# Refining a Small Binder on the Edge of a HAD Hydrolase

## The surface the binder covers

The target was a HAD hydrolase of the TIGR02254 family from Lactobacillus. The binder, a 66-residue miniprotein, covered the target's first strand (K4 to F8), the loop that follows it (D9 to I14), a second loop at I102 to G104, and a helix carrying Y111 and F112.

Target sequence: MIYKQIIFDIDDTIIDFANTEYVALNSLFKFHGWNITPEIRKNYHAYNQGLWRLHEQGKLTYEELSEICFRDFIKREYDIDVNGKQIMAEYRHYFGNTHKLIPGAKEALQYFKNQGYYLAALSNGETFMQKKRLKLANVAQYFDLIITSQEAQASKPNPAIFDYFLVAVK

Starting binder sequence: MRRRDVVIVNIHINEDKREAEIYRSDGRERVRLESESEDLEQFLRRAEKAAEEFKPDEVIFILWRR

Predicted starting complex, target first:
């Protein structure tokens, strides 16, 4: 008998990250009355990706990123002073309530489940947030194991997160 | 006790392309699959069959979308 396992990423493999960001930004900006445009969304995406790259390089802590991200972006685009941590918490509320799947994602999960695979999710992210997103997308039930960088204390592509997975699956 | 013979199937997909690398965990054997026209299910079945031809004790698929 062949033991079969499959590991899925969450963002842009199962859940549409671009749509999640779009809906969360629109909801956040609407709540505050900040006019949002396609150009501002594009600028936010590039800016946010830059901050996460610094974090992955160890040049910016998560706490620092959480404070500066919206504080500096909103100041730059609107000349408005905001509490960055408060705005980030609001954004995460919207972010965690979006559940659009990547086309074919549910079918792939069903396929591997029906073939008798052990299904795992392996995500760079926070455990509560990622489990909530999978539950709201009605795909959490497919996974036998959900591993996050938060619980592994290591992020993809660092080999340590995969080593953590190999231990946990036993 | 005999060491488990593990085959890894590392799959990358995007809008227009499917790629898979299939190899033993010790790196001894490596096969590459590509497709630009197969739907995802057809490609996954082909990758699974290729991995099974290694006659492994365990197959680990890793799926990435880029």
């Amino acid at each position: 008998m062949i033991y079969k396992q499959i590991i899925f990423d969450i963002d842009d493999t199962i859940i549409d990250f671009a749509n999640t960001e779009y809906v969360a930004l629109n909801s956040l900006f609407k709540f505050h009355g900040w006019n949002i445009t396609p150009e501002i969304r594009k600028n936010y995406h590039a800016y946010n990706q830059g901050l996460w790259r610094l974090h992955e390089q160890g040049k910016l802590t998560y706490e620092e990123l959480s404070e500066i991200c919206f504080r500096d972006f909103i100041k730059r685009e609107y000349d408005i002073d905001v509490n960055g941590k408060q705005i980030m918490a609001e954004y995460r509320h919207y972010f965690g309530n979006t559940h659009k799947l990547i086309p074919g994602a549910k079918e792939a999960l069903q396929y591997f489940k029906n073939q008798g695979y052990y299904l795992a999710a392996l995500s760079n992210g926070e455990t509560f947030m990622q489990k909530k997103r999978l539950k709201l997308a009605n795909v959490a039930q497919y996974f036998d194991l959900i591993i996050t960088s938060q619980e592994a204390q290591a992020s993809k592509p660092n080999p340590a997160i995969f080593d953590y997975f190999l231990v946990a699956v036993k | 006790m005999r060491r488990r013979d593990v085959v890894i199937v590392n799959i990358h997909i995007n809008e227009d392309k499917r790629e898979a690398e299939i190899y033993r965990s010790d790196g001894r054997e490596r096969v590459r699959l590509e497709s630009e026209s197969e739907d995802l299910e057809q490609f996954l079945r082909r990758a699974e069959k290729a991995a099974e031809e290694f006659k492994p004790d365990e197959v680990i698929f890793i799926l990435w979308r880029r």

Two parts of the binder did most of the work. Strand 4 (E58 to R65) lay beside the target's first strand, with backbone hydrogen bonds to Y3, Q5 and I7. Helix 1 set L44 against Y111 and F112, while E48 and E52 formed salt bridges with K4. Structures and outcomes alike came from a prediction model, not from laboratory measurement.

Each mutant below was built on the baseline, meaning the best design up to that point.

## Helix 1 and strand 4 beside the target's first strand

The first mutant combined E52D, V59F and L63I. In the baseline, E52 paired with the target's K4, V59 lay against I2, and L63 met F8; V59 and L63 also joined the backbone pairing. The modelled interaction got weaker, and the baseline stayed. No reliable pose emerged, so the contacts cannot say which replacement did the harm.

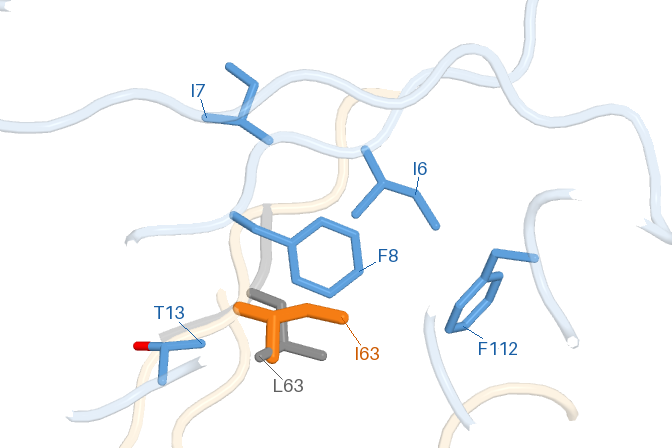
Close-up of L63I near the target's I6, I7, F8, T13 and F112, with the old side chain gray, the new one orange and the target's residues blue. These views use one predicted model apiece and draw its polar contacts as dashes; the description keeps to bonds found in a majority of the models.

The next mutant carried L44F, E52R and R65E. L44 sat against the target's Y111 and F112, E52 paired with K4, and R65 touched T13 and I102, its backbone also bonding to T13. The modelled interface deteriorated, leaving the baseline in place. The new contacts could not be resolved, but E52R set a positive charge near K4, where repulsion is a plausible part of the loss.

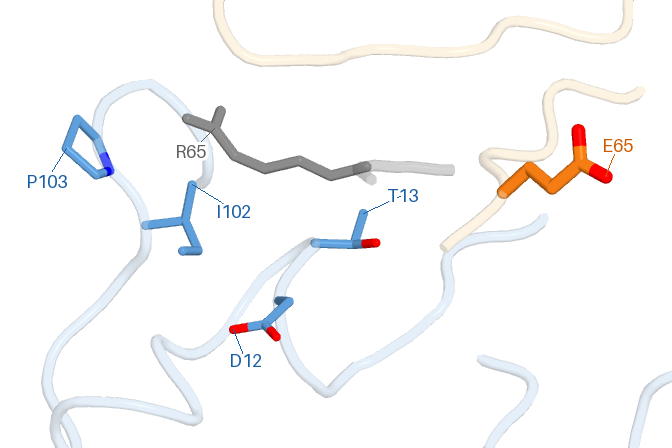
Close-up of R65E, laid onto the earlier design's pose, near the target's D12, T13, I102 and P103.

E48F came alone. E48, on helix 1, formed a salt bridge with the target's K4 and hydrogen bonds with Y111 and Y117. With phenylalanine there, the modelled interaction weakened, and the baseline was kept. The model gave no dependable pose; phenylalanine cannot replace a salt bridge, which probably contributed.

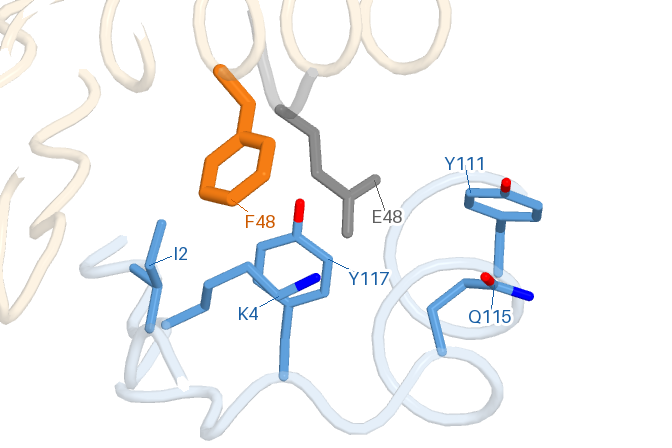
Close-up of E48F near the target's I2, K4, Y111, Q115 and Y117.

E52P, also a single replacement, changed the helix 1 residue whose one listed contact was its salt bridge with K4. The modelled interface deteriorated, so the baseline did not change. Again the pose was uncertain. Proline has no charge to offer K4, a likely cost.

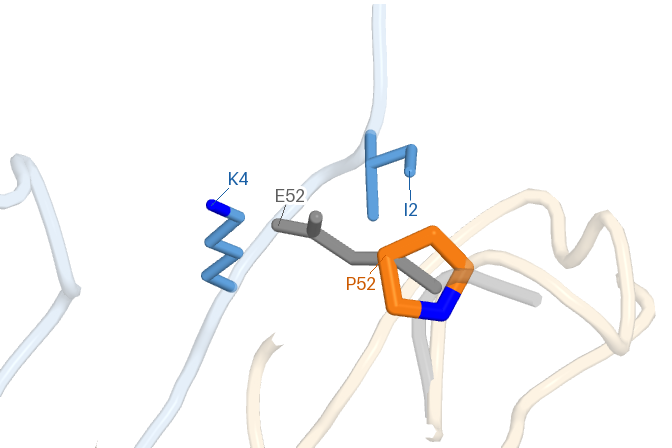
Close-up of E52P, laid onto the earlier design's pose, near the target's I2 and K4.

## The loop before helix 1

D39N lay in the loop leading into helix 1, where D39 had no steady contact with the target. The modelled interaction became far stronger, and this mutant became the baseline. N39 now rested on the target's P103 and G104, L40 reached G104 and A105, and I13 met T13. In exchange, E41 left Y111, E52 lost its salt bridge with K4, and P56 left I2. Losing a negative charge may have let this loop settle against the target.

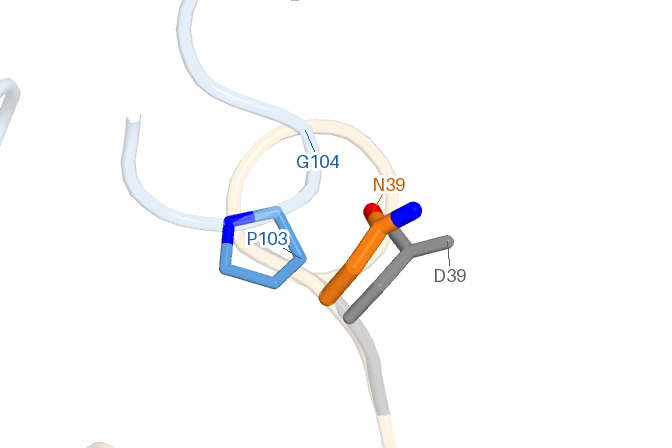
Close-up of D39N, with the old binder laid onto the new pose, near the target's P103 and G104.

## Helix 1 over Y111 and F112, strand 4 over I7

R45Q replaced a helix 1 arginine that lay across the target's Y111 and F112. The modelled interaction got much weaker, and the baseline stood. Q45 kept Y111 but lost F112. Elsewhere, N39 and L40 left G104, while E41 regained Y111 and E48 regained K4. Glutamine is smaller and uncharged, so it probably covered the aromatic pair less well.

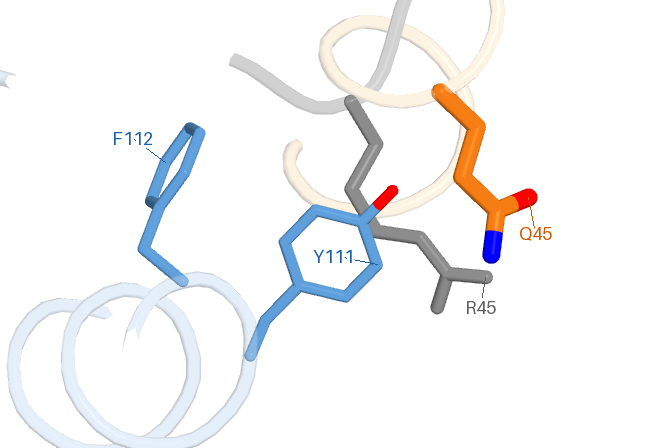
Close-up of R45Q near the target's Y111 and F112.

I62Y changed a strand 4 residue that only grazed the target's I7 and F162. The modelled interface deteriorated sharply, and the baseline was retained. Y62 actually made fuller contact with both residues, yet N39 and L40 again left G104. One inference is that the bulkier tyrosine gained local contact at the expense of the fit elsewhere.

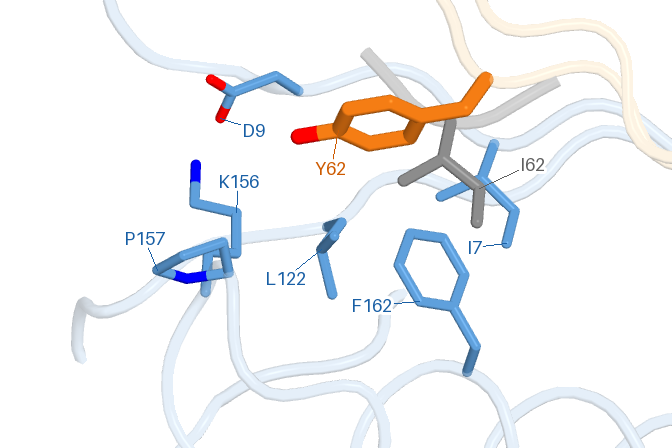
Close-up of I62Y near the target's I7, D9, L122, K156, P157 and F162.

R45K returned to the arginine over Y111 and F112, this time with its positive charge preserved. The modelled interaction was weaker, and the baseline held. K45 made only slight contact with Y111 and none listed with F112, and the contacts of N39 and L40 with G104 were lost once more. Positive charge alone therefore seems insufficient here; arginine's broader end group may suit the two rings better.

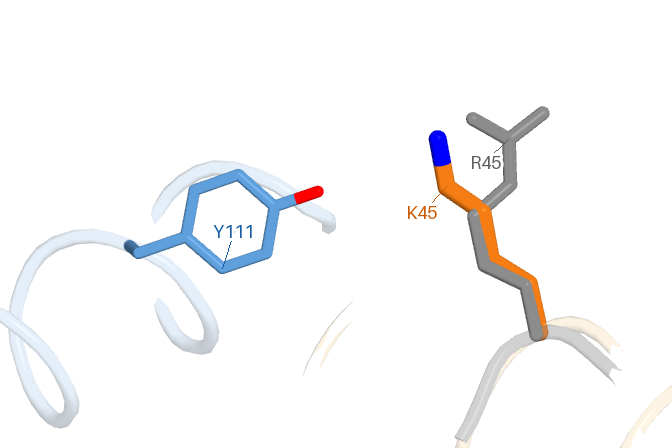
Close-up of R45K, with the old binder laid onto the new pose, near the target's Y111.

The following mutant joined L40K, R45N and I60V. L40 bonded to P103 through its backbone and rested on G104 and A105; R45 covered Y111 and F112; I60 lightly touched Q5 and I7. The modelled interface deteriorated badly, and the baseline remained. With no trustworthy pose, the three effects cannot be separated, though a charged lysine is a doubtful substitute for leucine against A105.

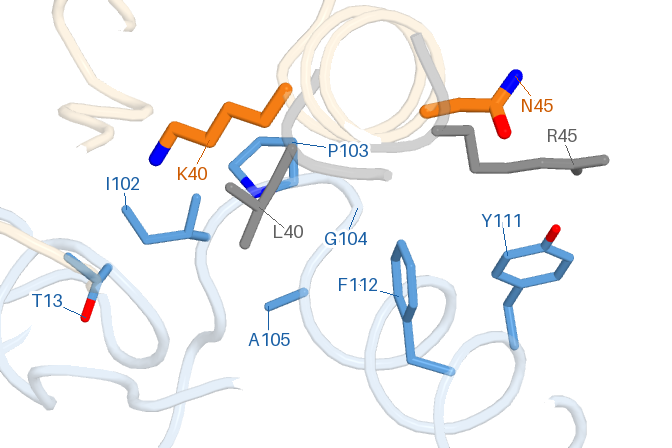
Close-up of L40K and R45N, laid onto the earlier design's pose, near the target's T13, I102, P103, G104, A105, Y111 and F112.

## The end of strand 4, beside D12

R65K came next. In the current baseline, R65 formed a salt bridge with the target's D12. The modelled interaction got stronger, and the mutant was carried forward as the baseline. K65 kept the same salt bridge, while E58 lost a hydrogen bond to Q5. The contacts do not explain the gain; they show only that lysine also satisfied D12.

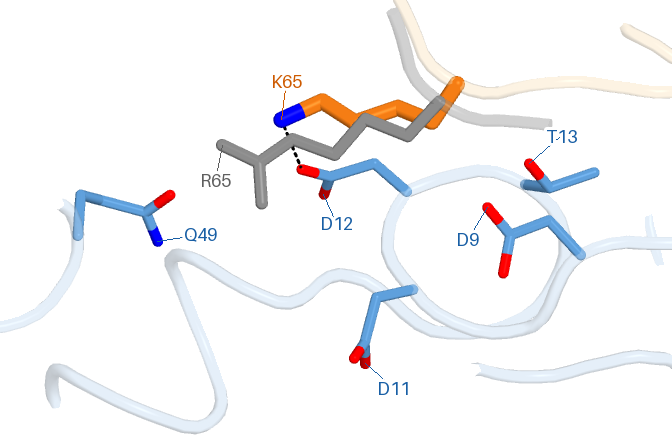
Close-up of R65K near the target's D9, D11, D12, T13 and Q49.

E58A, L63M and K65I were then combined. E58 lay against the target's Y3, L63 against F8 and T13, and K65 paired with D12. The modelled interface became much worse, and the baseline was unchanged. The pose shifted: M63 reached I6, F8 and F112, but I65 touched only T13, and N39 and L40 lost contacts with the P103 loop. An uncharged isoleucine cannot pair with D12, a likely but not isolated part of the loss.

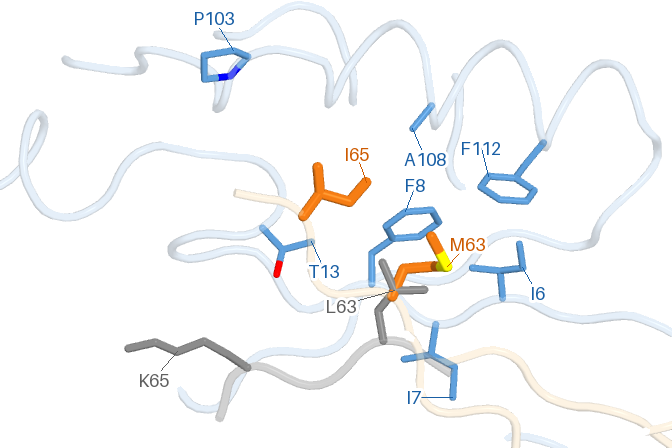
Close-up of L63M and K65I near the target's I6, I7, F8, T13, P103, A108 and F112.

Another mutant brought together R18K, V59W and K65L. R18, on strand 2, barely met the target's I102; V59 shared backbone hydrogen bonds with Y3 and Q5; K65 held D12. The modelled interaction weakened greatly, and the baseline persisted. No clear pose was available. K65L also removed the charge facing D12, but its share of the loss is unknown.

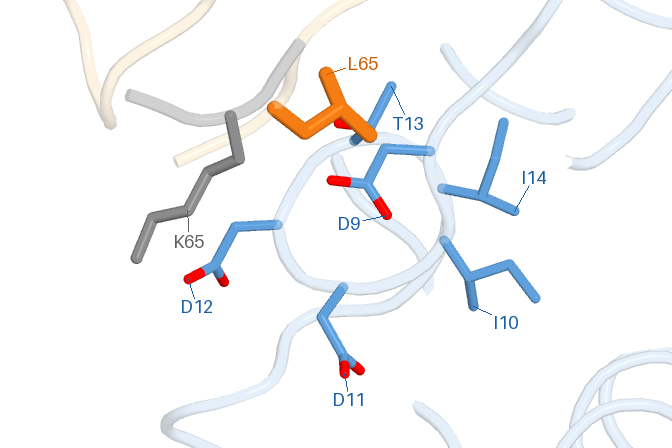
Close-up of K65L, laid onto the earlier design's pose, near the target's D9, I10, D11, D12, T13 and I14.

## The middle of strand 4 and the start of helix 1

F61I changed a strand 4 residue that rested on the target's I6 and Y117 and shared backbone bonds with Q5 and I7. The modelled interface held steady, and the baseline was kept. I61 preserved the backbone bonds and I6 but lost Y117, while I60 gained Q5 and I62 gained I7. These exchanges may have balanced the smaller side chain.

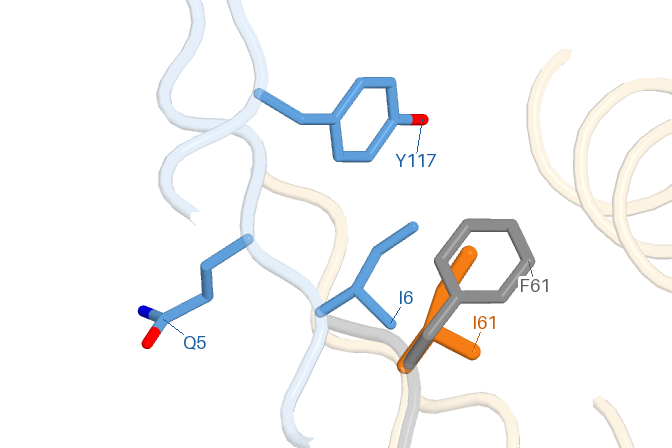
Close-up of F61I near the target's Q5, I6 and Y117.

The next set was I13V, R18E and V59A. I13 and R18 made only light contacts, with D12 and T13 and with I102 respectively, while V59 was part of the backbone pairing with Y3 and Q5. The modelled interaction became far weaker, so the baseline stayed. V13 and E18 had no steady target contact. A59 kept its backbone bonds, but L44 lost F8 and R45 lost F112. Smaller side chains at 13 and 59 may have loosened the packing, though no single replacement can be blamed.

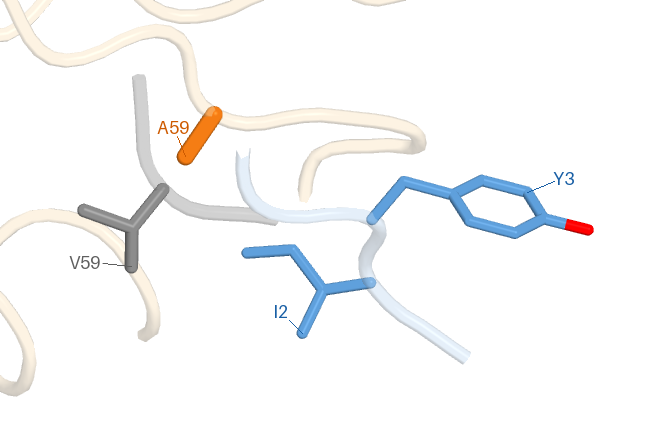
Close-up of V59A near the target's I2 and Y3.

E41K reversed a charge on helix 1, where E41 touched the target's G104, E107 and A108. The modelled interaction was essentially unchanged, and the baseline was kept. K41 held E107 and A108 and added Y111, but L40 lost G104 and D57 lost its backbone bond with Y3. Any benefit from opposite charges at E107 was perhaps offset by those losses.

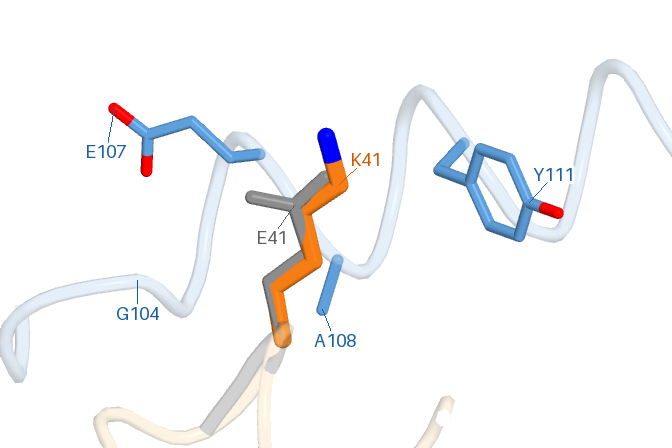
Close-up of E41K near the target's G104, E107, A108 and Y111.

One mutant combined E38K, D57K and F61I. E38 had no steady target contact, D57 bonded to Y3 through its backbone, and F61 met I6 and Y117 alongside its backbone bonds with Q5 and I7. The modelled interface improved, and this mutant became the baseline. K38 grazed I102 and P103, K57 grazed Y3, and I61 kept I6 and its backbone bonds. E41 gained a backbone bond with G104, although N39 lost P103 and G104. Since F61I alone had made no clear difference, the lysines probably mattered, but neither was isolated.

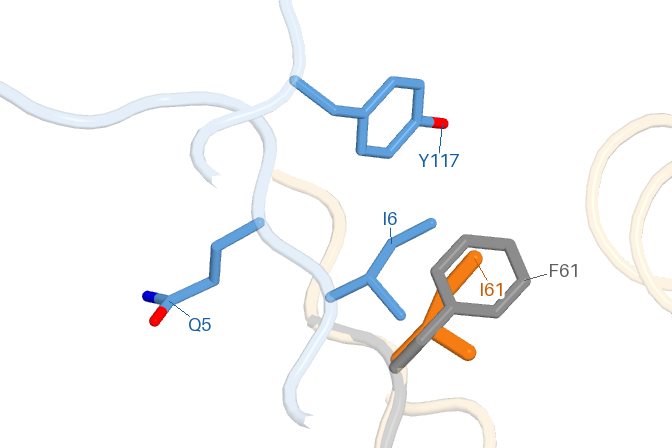
Close-up of F61I near the target's Q5, I6 and Y117.

V59I, L63V and W64Y were tried together. V59 and L63 belonged to the backbone pairing, L63 also met F8 and T13, and W64 lay on the target's F162. The modelled interaction stayed about the same, so the baseline was not replaced. I59 and V63 kept their backbone bonds, with V63 adding one to D9, while Y64 lost F162 and only brushed D9 and T13. Similar greasy side chains at 59 and 63 may explain why the pairing survived.

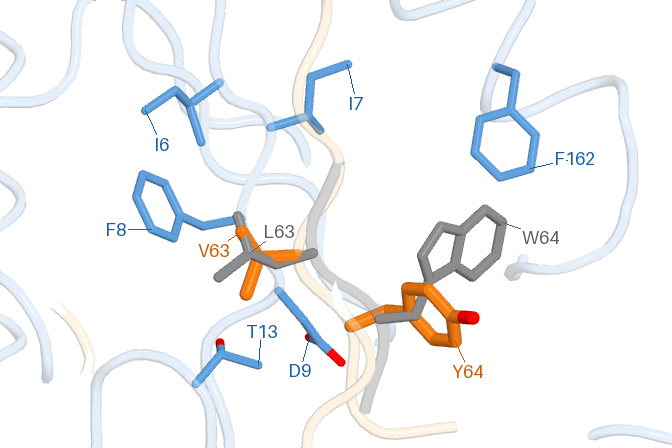
Close-up of L63V and W64Y near the target's I6, I7, F8, D9, T13 and F162.

The best design overall was therefore the mutant with E38K, D57K and F61I, which also carried D39N and R65K. Its modelled interaction was far stronger than that of the starting binder.

Final binder sequence: MRRRDVVIVNIHINEDKREAEIYRSDGRERVRLESESKNLEQFLRRAEKAAEEFKPKEVIIILWKR

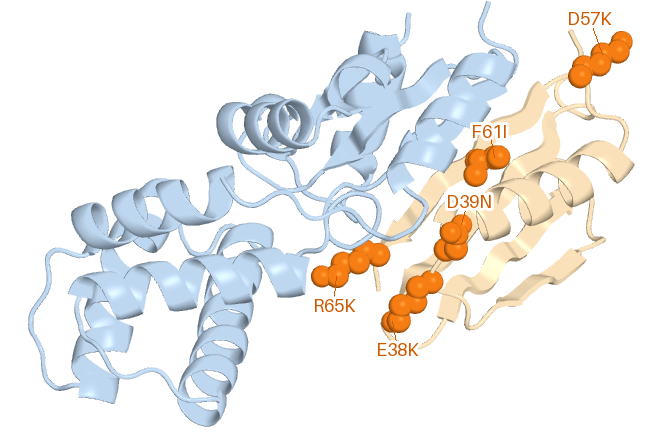
The whole final complex, with the target pale blue, the binder pale orange, and the side chains that differ from the start shown as orange spheres.

## What this target wants from a binder

The predictions favored a strand pairing with the target's Y3, Q5 and I7 through its backbone, filled with greasy side chains of moderate size. Position 61 accepted phenylalanine or isoleucine. Position 62 favored isoleucine over tyrosine. Valine or isoleucine at 59, and leucine or valine at 63, were compatible with the best predictions; other choices there appeared only in weaker combinations.

At 65, a basic residue suited D12, with lysine predicted to beat arginine. Acidic or greasy replacements there always coincided with losses, but never alone.

On helix 1, arginine at 45 was favored over Y111 and F112: glutamine and lysine each fared worse alone, and asparagine did so in a combination. Leucine at 40 suited A105 and A108, with lysine there doubtful. Glutamate at 48 was favored over phenylalanine, and in the final model it bonded to Y117. Position 41 tolerated either charge. Glutamate at 52 outperformed proline in the starting context, although it made no listed contact in the final one.

Near the P103 loop, asparagine at 39 was strongly favored over aspartate, even though its direct contacts later disappeared. Lysines at 38 and 57 looked promising, but their separate effects remain untested. The main things to avoid were lost charge at 65, poorer cover of Y111 and F112, and local bulk that disturbs the wider fit. Whether any of these designs truly binds is unknown.